Biochemist: How does a small helical binder grip a sheet where greasy side chains lie among charged ones? The target is ribosomal protein uS9 from Chlorobium phaeovibrioides, and we start with a 65-residue minibinder.

Target: MKEVIDTVGRRKTSVARVFMTPGKGRVIINKLPAEEYFKDEVKCRVALRPLVLAEKTEDFDIKVNVHGGGISGQSGAVSLAIARALAETDDSVRAVFKPERLLTRDPRMVERKKFGRKKARKSFQFSKR

Starting binder: SRYEEVELALVMVEELLDDADFRDERARRWVELAFRHYREEVERYGTAEQRRRFRRLLRRFRRRL

Predicted starting complex, target first:
């Protein structure tokens, strides 16, 4: 078993990175307990749902760094990163996560690279400013 | 992007280091694991600045041991 599980989750423009080790259930998000970071109880519950569903709320110590987007996107990014981390430790959780779509990006509406393809954004060779 | 992922790794390592109580062996172990885990990614894919930050963090860690 790996000593460290490191995964990334993305939702809209939010990016979350997880550092997970065997532990006692401590979850820290951006230097704060999860409940303090996601003051809204619903967003906190969304972020931590994979742990509850897998019944592993006390099995790991997890540190998450998340940035970008709004709180809704961040809670989804964190949820996805944690779900992926749990799936790496125990493949059977995928069966539990599948009906809840915890490992699936929501509707594909992420436009990150489509703008890059349609027009050169980085080095503005076209002067459409 | 790769730059953003390395940036998050550096932030992760820095926060673990800053928050650790070095009298607690488990906390020291956790910090050590983070440096070992992220080292290859930072060295291989990080910018010169990112690699320099990682090395400074590692020196801080070693001095506290």

Structural biologist: Its first two helices lie across the target's strands, covering F19 and reaching the acidic D6 and the basic R10, R17 and K63. The structures and outcomes here all come from prediction, so treat them as plausible guesses rather than measurements.

Biochemist: With that design as the baseline, what does A34→E in the second helix do?

Structural biologist: It is predicted to bind worse. The binder's A34 rests against target F19, and the mutant has no reliable placement. A larger, charged side chain probably fits poorly against that ring.

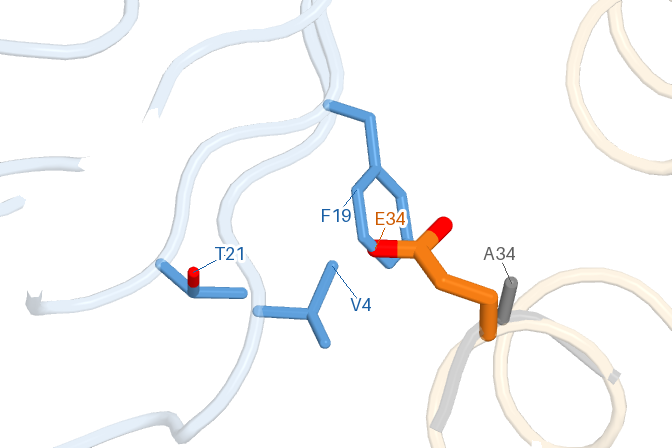
A34→E overlaid on the baseline pose near target V4, F19 and T21, with the old side chain gray, the new one orange and target residues blue. Here and below, any dashes link polar atoms that lie close in one sampled model; the text follows the consensus of the predictions, so the two can differ.

Biochemist: What about L8→F + L16→V + L33→I + A34→N?

Structural biologist: Predicted binding is worse, and the pose is uncertain. In the baseline, L8 lies on target V15, R17, N65 and H67, L16 on F19 and K63, L33 on E3, and A34 on F19. With all these disturbed together, no single change can be blamed.

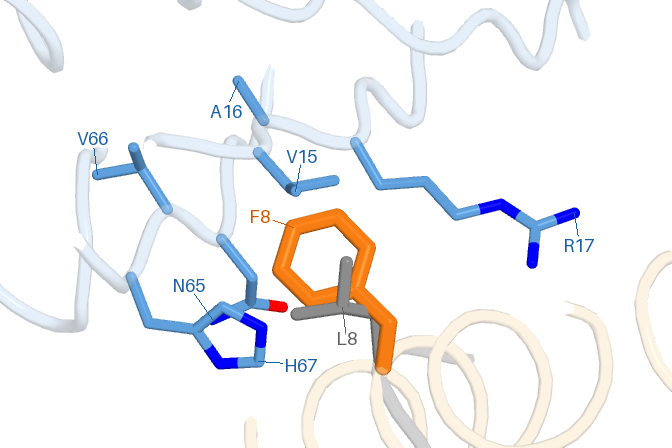
L8→F overlaid on the baseline pose near target V15, R17, N65 and H67.

Biochemist: And L8→G + M12→F + W30→F + L33→F?

Structural biologist: This mutant is also expected to bind worse, with no dependable pose. Glycine removes L8's packing side chain, and a rigid ring replaces the flexible M12 against target F19, K63 and N65. W30 also gives up the group that hydrogen-bonds to target T21. Any of these could matter.

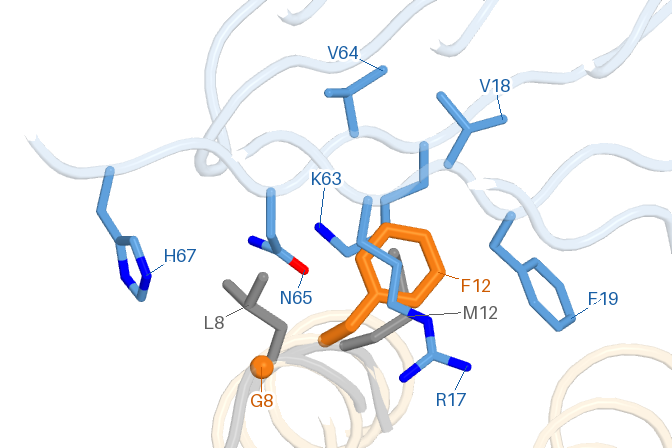
M12→F + L8→G overlaid on the baseline pose near target R17, F19, K63 and N65.

Biochemist: How does H37→W fare?

Structural biologist: Worse, by the prediction. The binder's H37 touches target V4 and F19 and hydrogen-bonds to D6. The mutant cannot be placed with confidence, perhaps because a broad indole does not fit that partly polar spot.

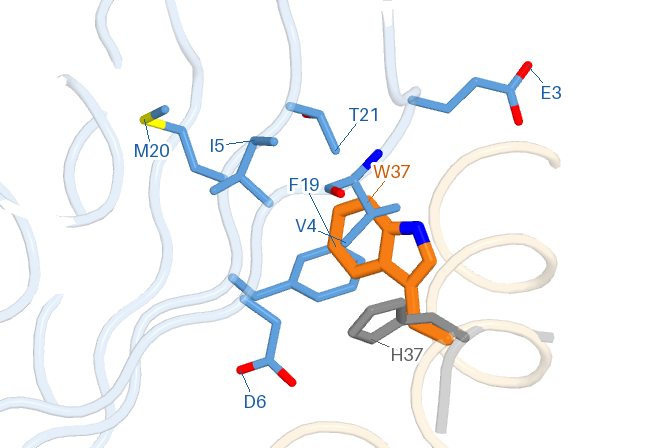
H37→W overlaid on the baseline pose near target V4, D6 and F19.

Biochemist: And H37→R?

Structural biologist: That is predicted to bind better and becomes the baseline. Arginine lies against target D6 without histidine's hydrogen bond. A flexible cation plausibly suits that acid, despite target K2 nearby. Elsewhere, binder E5, L8 and A9 gain packing on target V8, A16 and R17 respectively, while W30 loses F19 and its bond to T21.

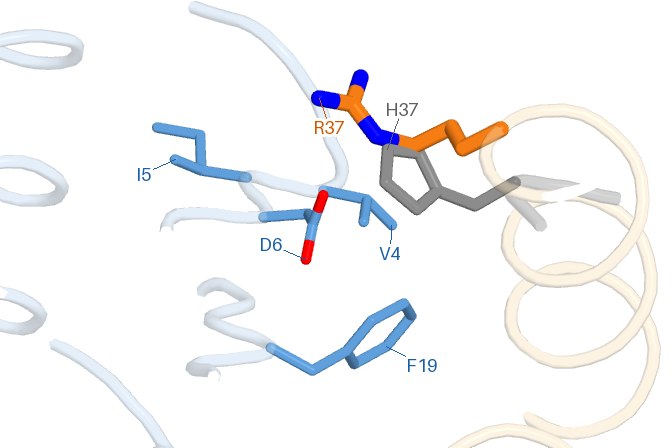
H37→R beside target V4, D6 and F19.

Biochemist: Next door, what does Y38→N do?

Structural biologist: It is predicted to bind much worse. The binder's Y38 covers target D6, R17 and F19 and hydrogen-bonds to D6. No convincing pose emerges with asparagine, which is probably too short to replace the ring's surface.

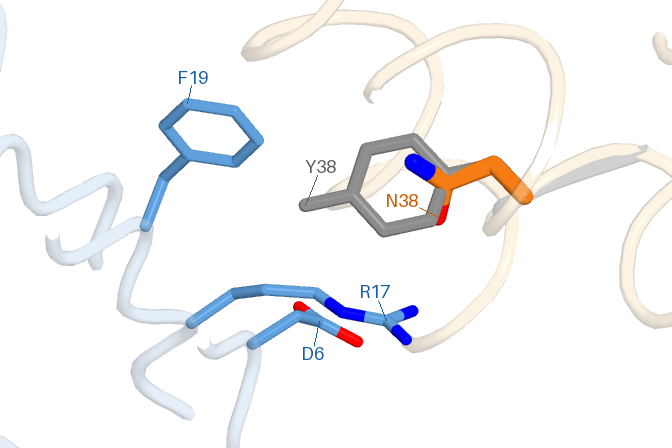
Y38→N overlaid on the baseline pose near target D6, R17 and F19.

Biochemist: Take E5→Q + V6→Q + E15→K + Y38→E.

Structural biologist: Expected binding is far worse, with no settled pose. The binder loses the acids that form salt bridges from E5 to target R10 and from E15 to K63, and trades its ring for an acid beside target D6. V6 only grazes R17. The charges look mismatched, but their effects cannot be separated.

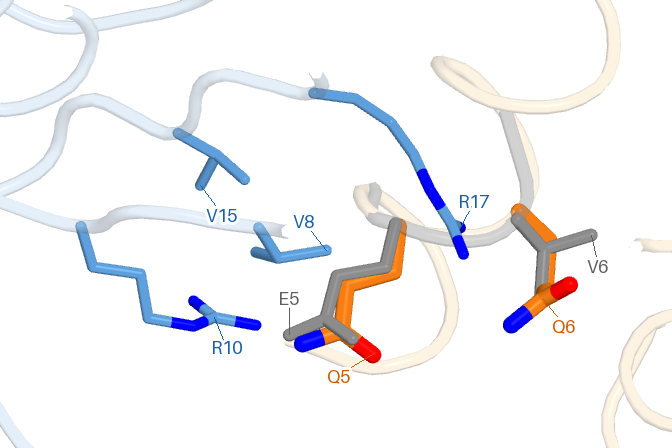
E5→Q + V6→Q overlaid on the baseline pose near target V8, R10 and R17.

Biochemist: What happens with L16→Q?

Structural biologist: The prediction is much worse binding and an unresolved pose. The binder's L16 nestles against target F19 and K63. An aromatic ring and a lysine's hydrocarbon stem presumably prefer leucine to a polar amide.

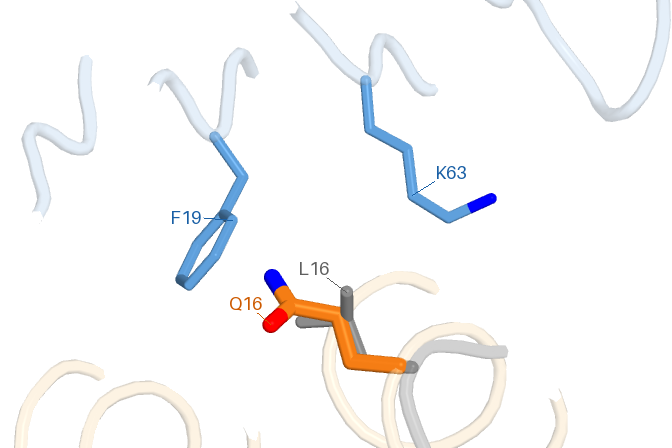
L16→Q overlaid on the baseline pose near target F19 and K63.

Biochemist: And E15→P?

Structural biologist: It is modelled to bind far worse, again without a trustworthy placement. The binder's E15 lies between target K31 and K63, pairing with the latter. Proline removes that charge and may also distort the first helix.

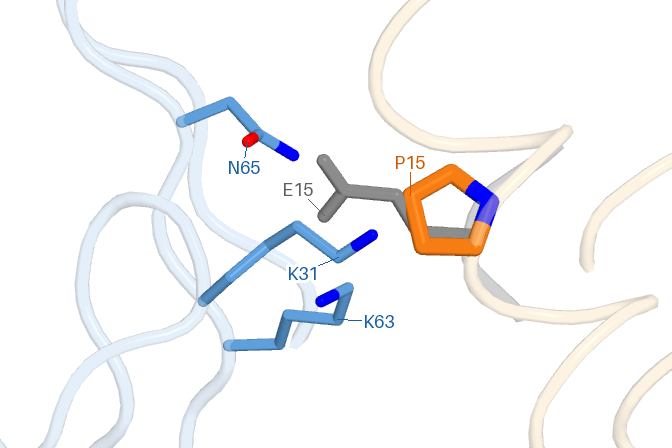
E15→P overlaid on the baseline pose near target K31, K63 and N65.

Biochemist: How about W30→Y + Y38→F?

Structural biologist: The pair is predicted to bind better, and both changes join the baseline. Y30 keeps tryptophan's contacts with target V4 and T21 and adds E3. F38 stays on D6 and R17, losing F19 and the hydrogen bond. That bond appears dispensable, though neither change can take the credit alone.

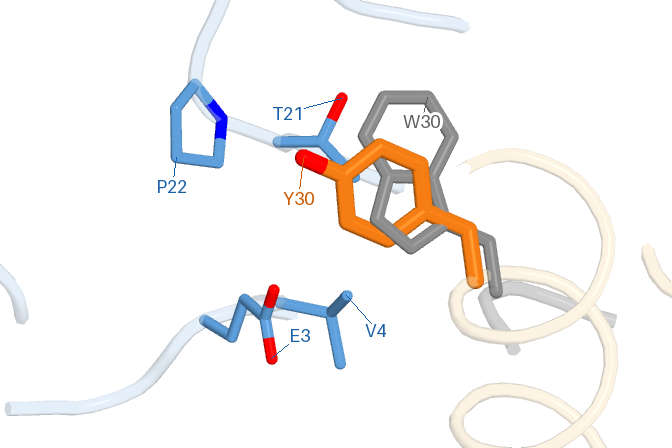
W30→Y beside target E3, V4 and T21.

Biochemist: What does E15→D do?

Structural biologist: It is expected to bind much worse. The shorter acid still hydrogen-bonds to target N65, but its salt bridge moves from K63 to K31, and binder D19 pairs with K63 instead. Binder E5, L8 and Y30 lose packing on target R10, N65 and V4 respectively, which may be the cost in this setting.

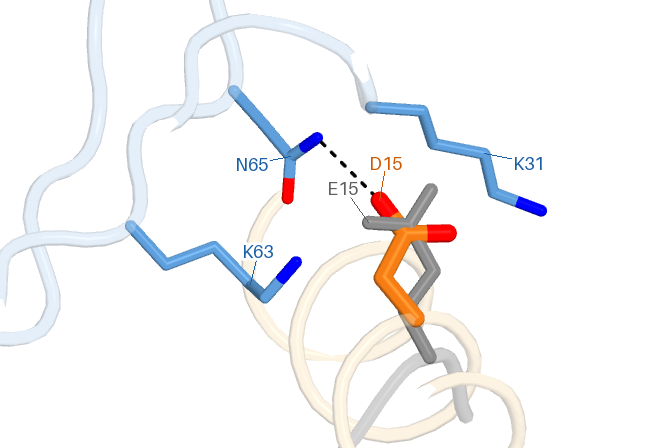
E15→D beside target K31, K63 and N65.

Biochemist: And V31→I, in the binder's second helix?

Structural biologist: Predicted binding is far worse, although neither side chain steadily touches the target. Binder L16 loses target F19, while Y30 gains it and D19 pairs with target K31. The helices may shift, but the contacts do not explain so large a drop.

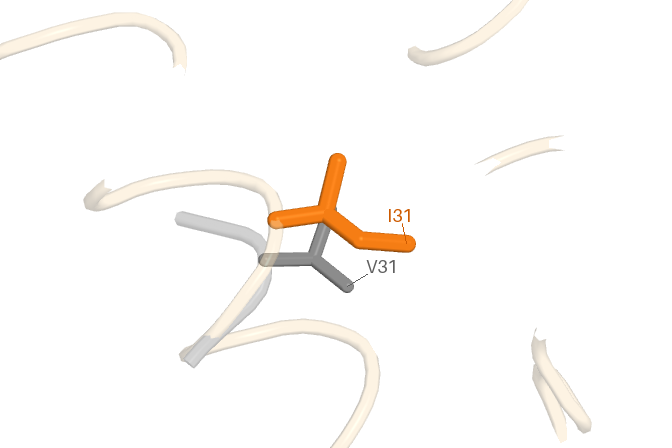
V31→I, with no target residue close enough to show.

Biochemist: What of L33→I by itself?

Structural biologist: It is predicted to bind better, so it enters the baseline. Leucine touches target E3 and V4, whereas isoleucine touches only V4. Binder R37 also gains a hydrogen bond to V4's backbone, so the new branching may help the helix settle against the target.

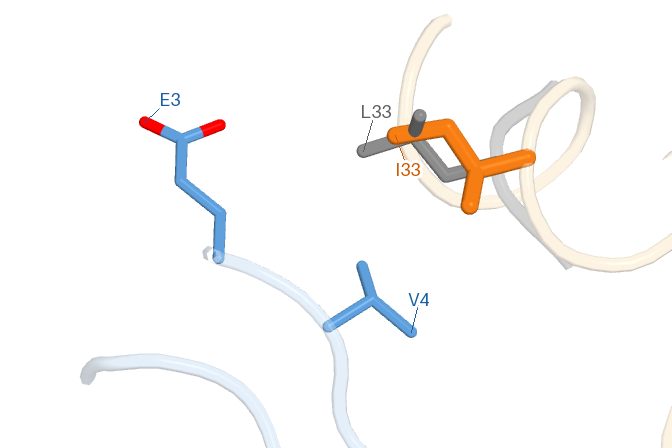
L33→I beside target E3 and V4.

Biochemist: And Y30→H?

Structural biologist: Predicted binding is about the same, and the baseline keeps tyrosine. Histidine holds on to target V4 and T21 and hydrogen-bonds to E3. However, binder R37 loses its backbone bond and F38 loses target R17, so gains and losses may cancel.

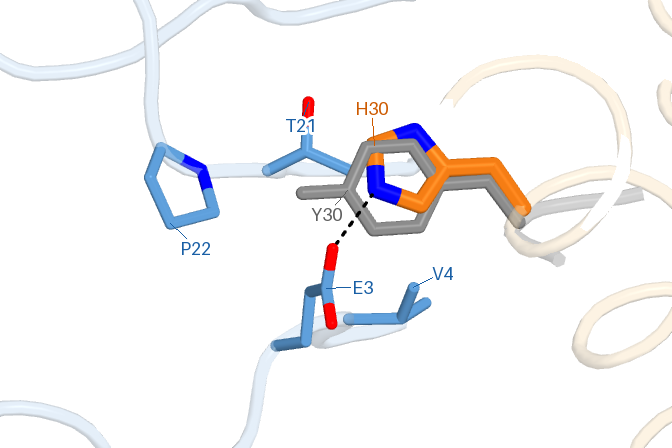
Y30→H beside target E3, V4 and T21.

Biochemist: How does V11→N + V13→L + E15→D + V31→I fare?

Structural biologist: It is predicted to bind better and becomes the baseline. N11 rests on target N65, which valine only brushes. D15 leaves target K63, pairs with K31 and keeps the hydrogen bond to N65. Binder D18 also pairs with K31, and D19 with target R26. L13 and I31 have no steady target contact.

The acids may now match this basic patch more fully. Yet E15→D and V31→I each fare far worse alone on an earlier baseline, so context matters and no one change explains the gain.

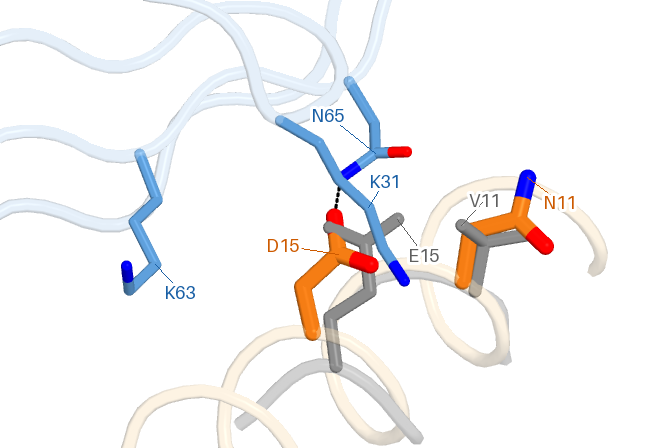
E15→D + V11→N beside target K31, K63 and N65.

Biochemist: What about L8→P?

Structural biologist: It is expected to bind much worse, and the baseline stands. Proline keeps target R17 and N65 and adds H67, but loses V15 and A16. Binder M12 trades target V18 for N65, and D15 loses its hydrogen bond. Shorter reach and a strained helix are likely reasons.

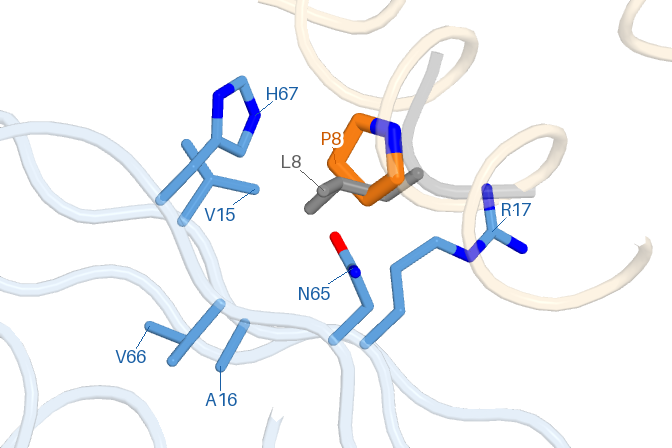
L8→P beside target V15, A16, R17, N65 and H67.

Biochemist: Which design comes out best overall?

Structural biologist: The one carrying V11→N + V13→L + E15→D + W30→Y + V31→I + L33→I + H37→R + Y38→F. It is predicted to bind far better than the start, with a confidently modelled interface.

Final binder: SRYEEVELALNMLEDLLDDADFRDERARRYIEIAFRRFREEVERYGTAEQRRRFRRLLRRFRRRL

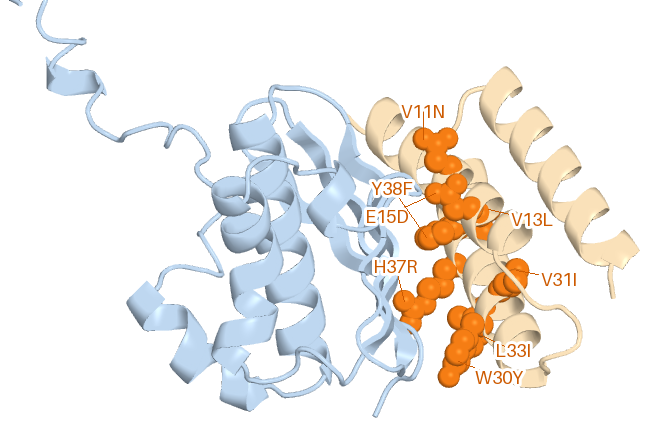
The final complex, with the target pale blue, the binder pale orange and side chains that differ from the start as orange spheres.

Biochemist: So what does this target want from a binder?

Structural biologist: The predictions favor a nonpolar center, with binder L8 over target V15 and A16, and M12, L16 and a small A34 around target F19. Along the second helix they favor tyrosine or histidine at 30 near target T21, isoleucine at 33 and arginine at 37 by V4, and an aromatic ring at 38 over D6 and R17.

Around that center, binder acids meet target bases: E5 with R10, E41 with R17, and D15, D18 and D19 with the patch of R26, K31 and K63. Aspartate at 15 is favored only alongside other changes. The predictions argue against proline at 8 or 15, glutamine at 16, glutamate at 34, tryptophan at 37 and asparagine at 38.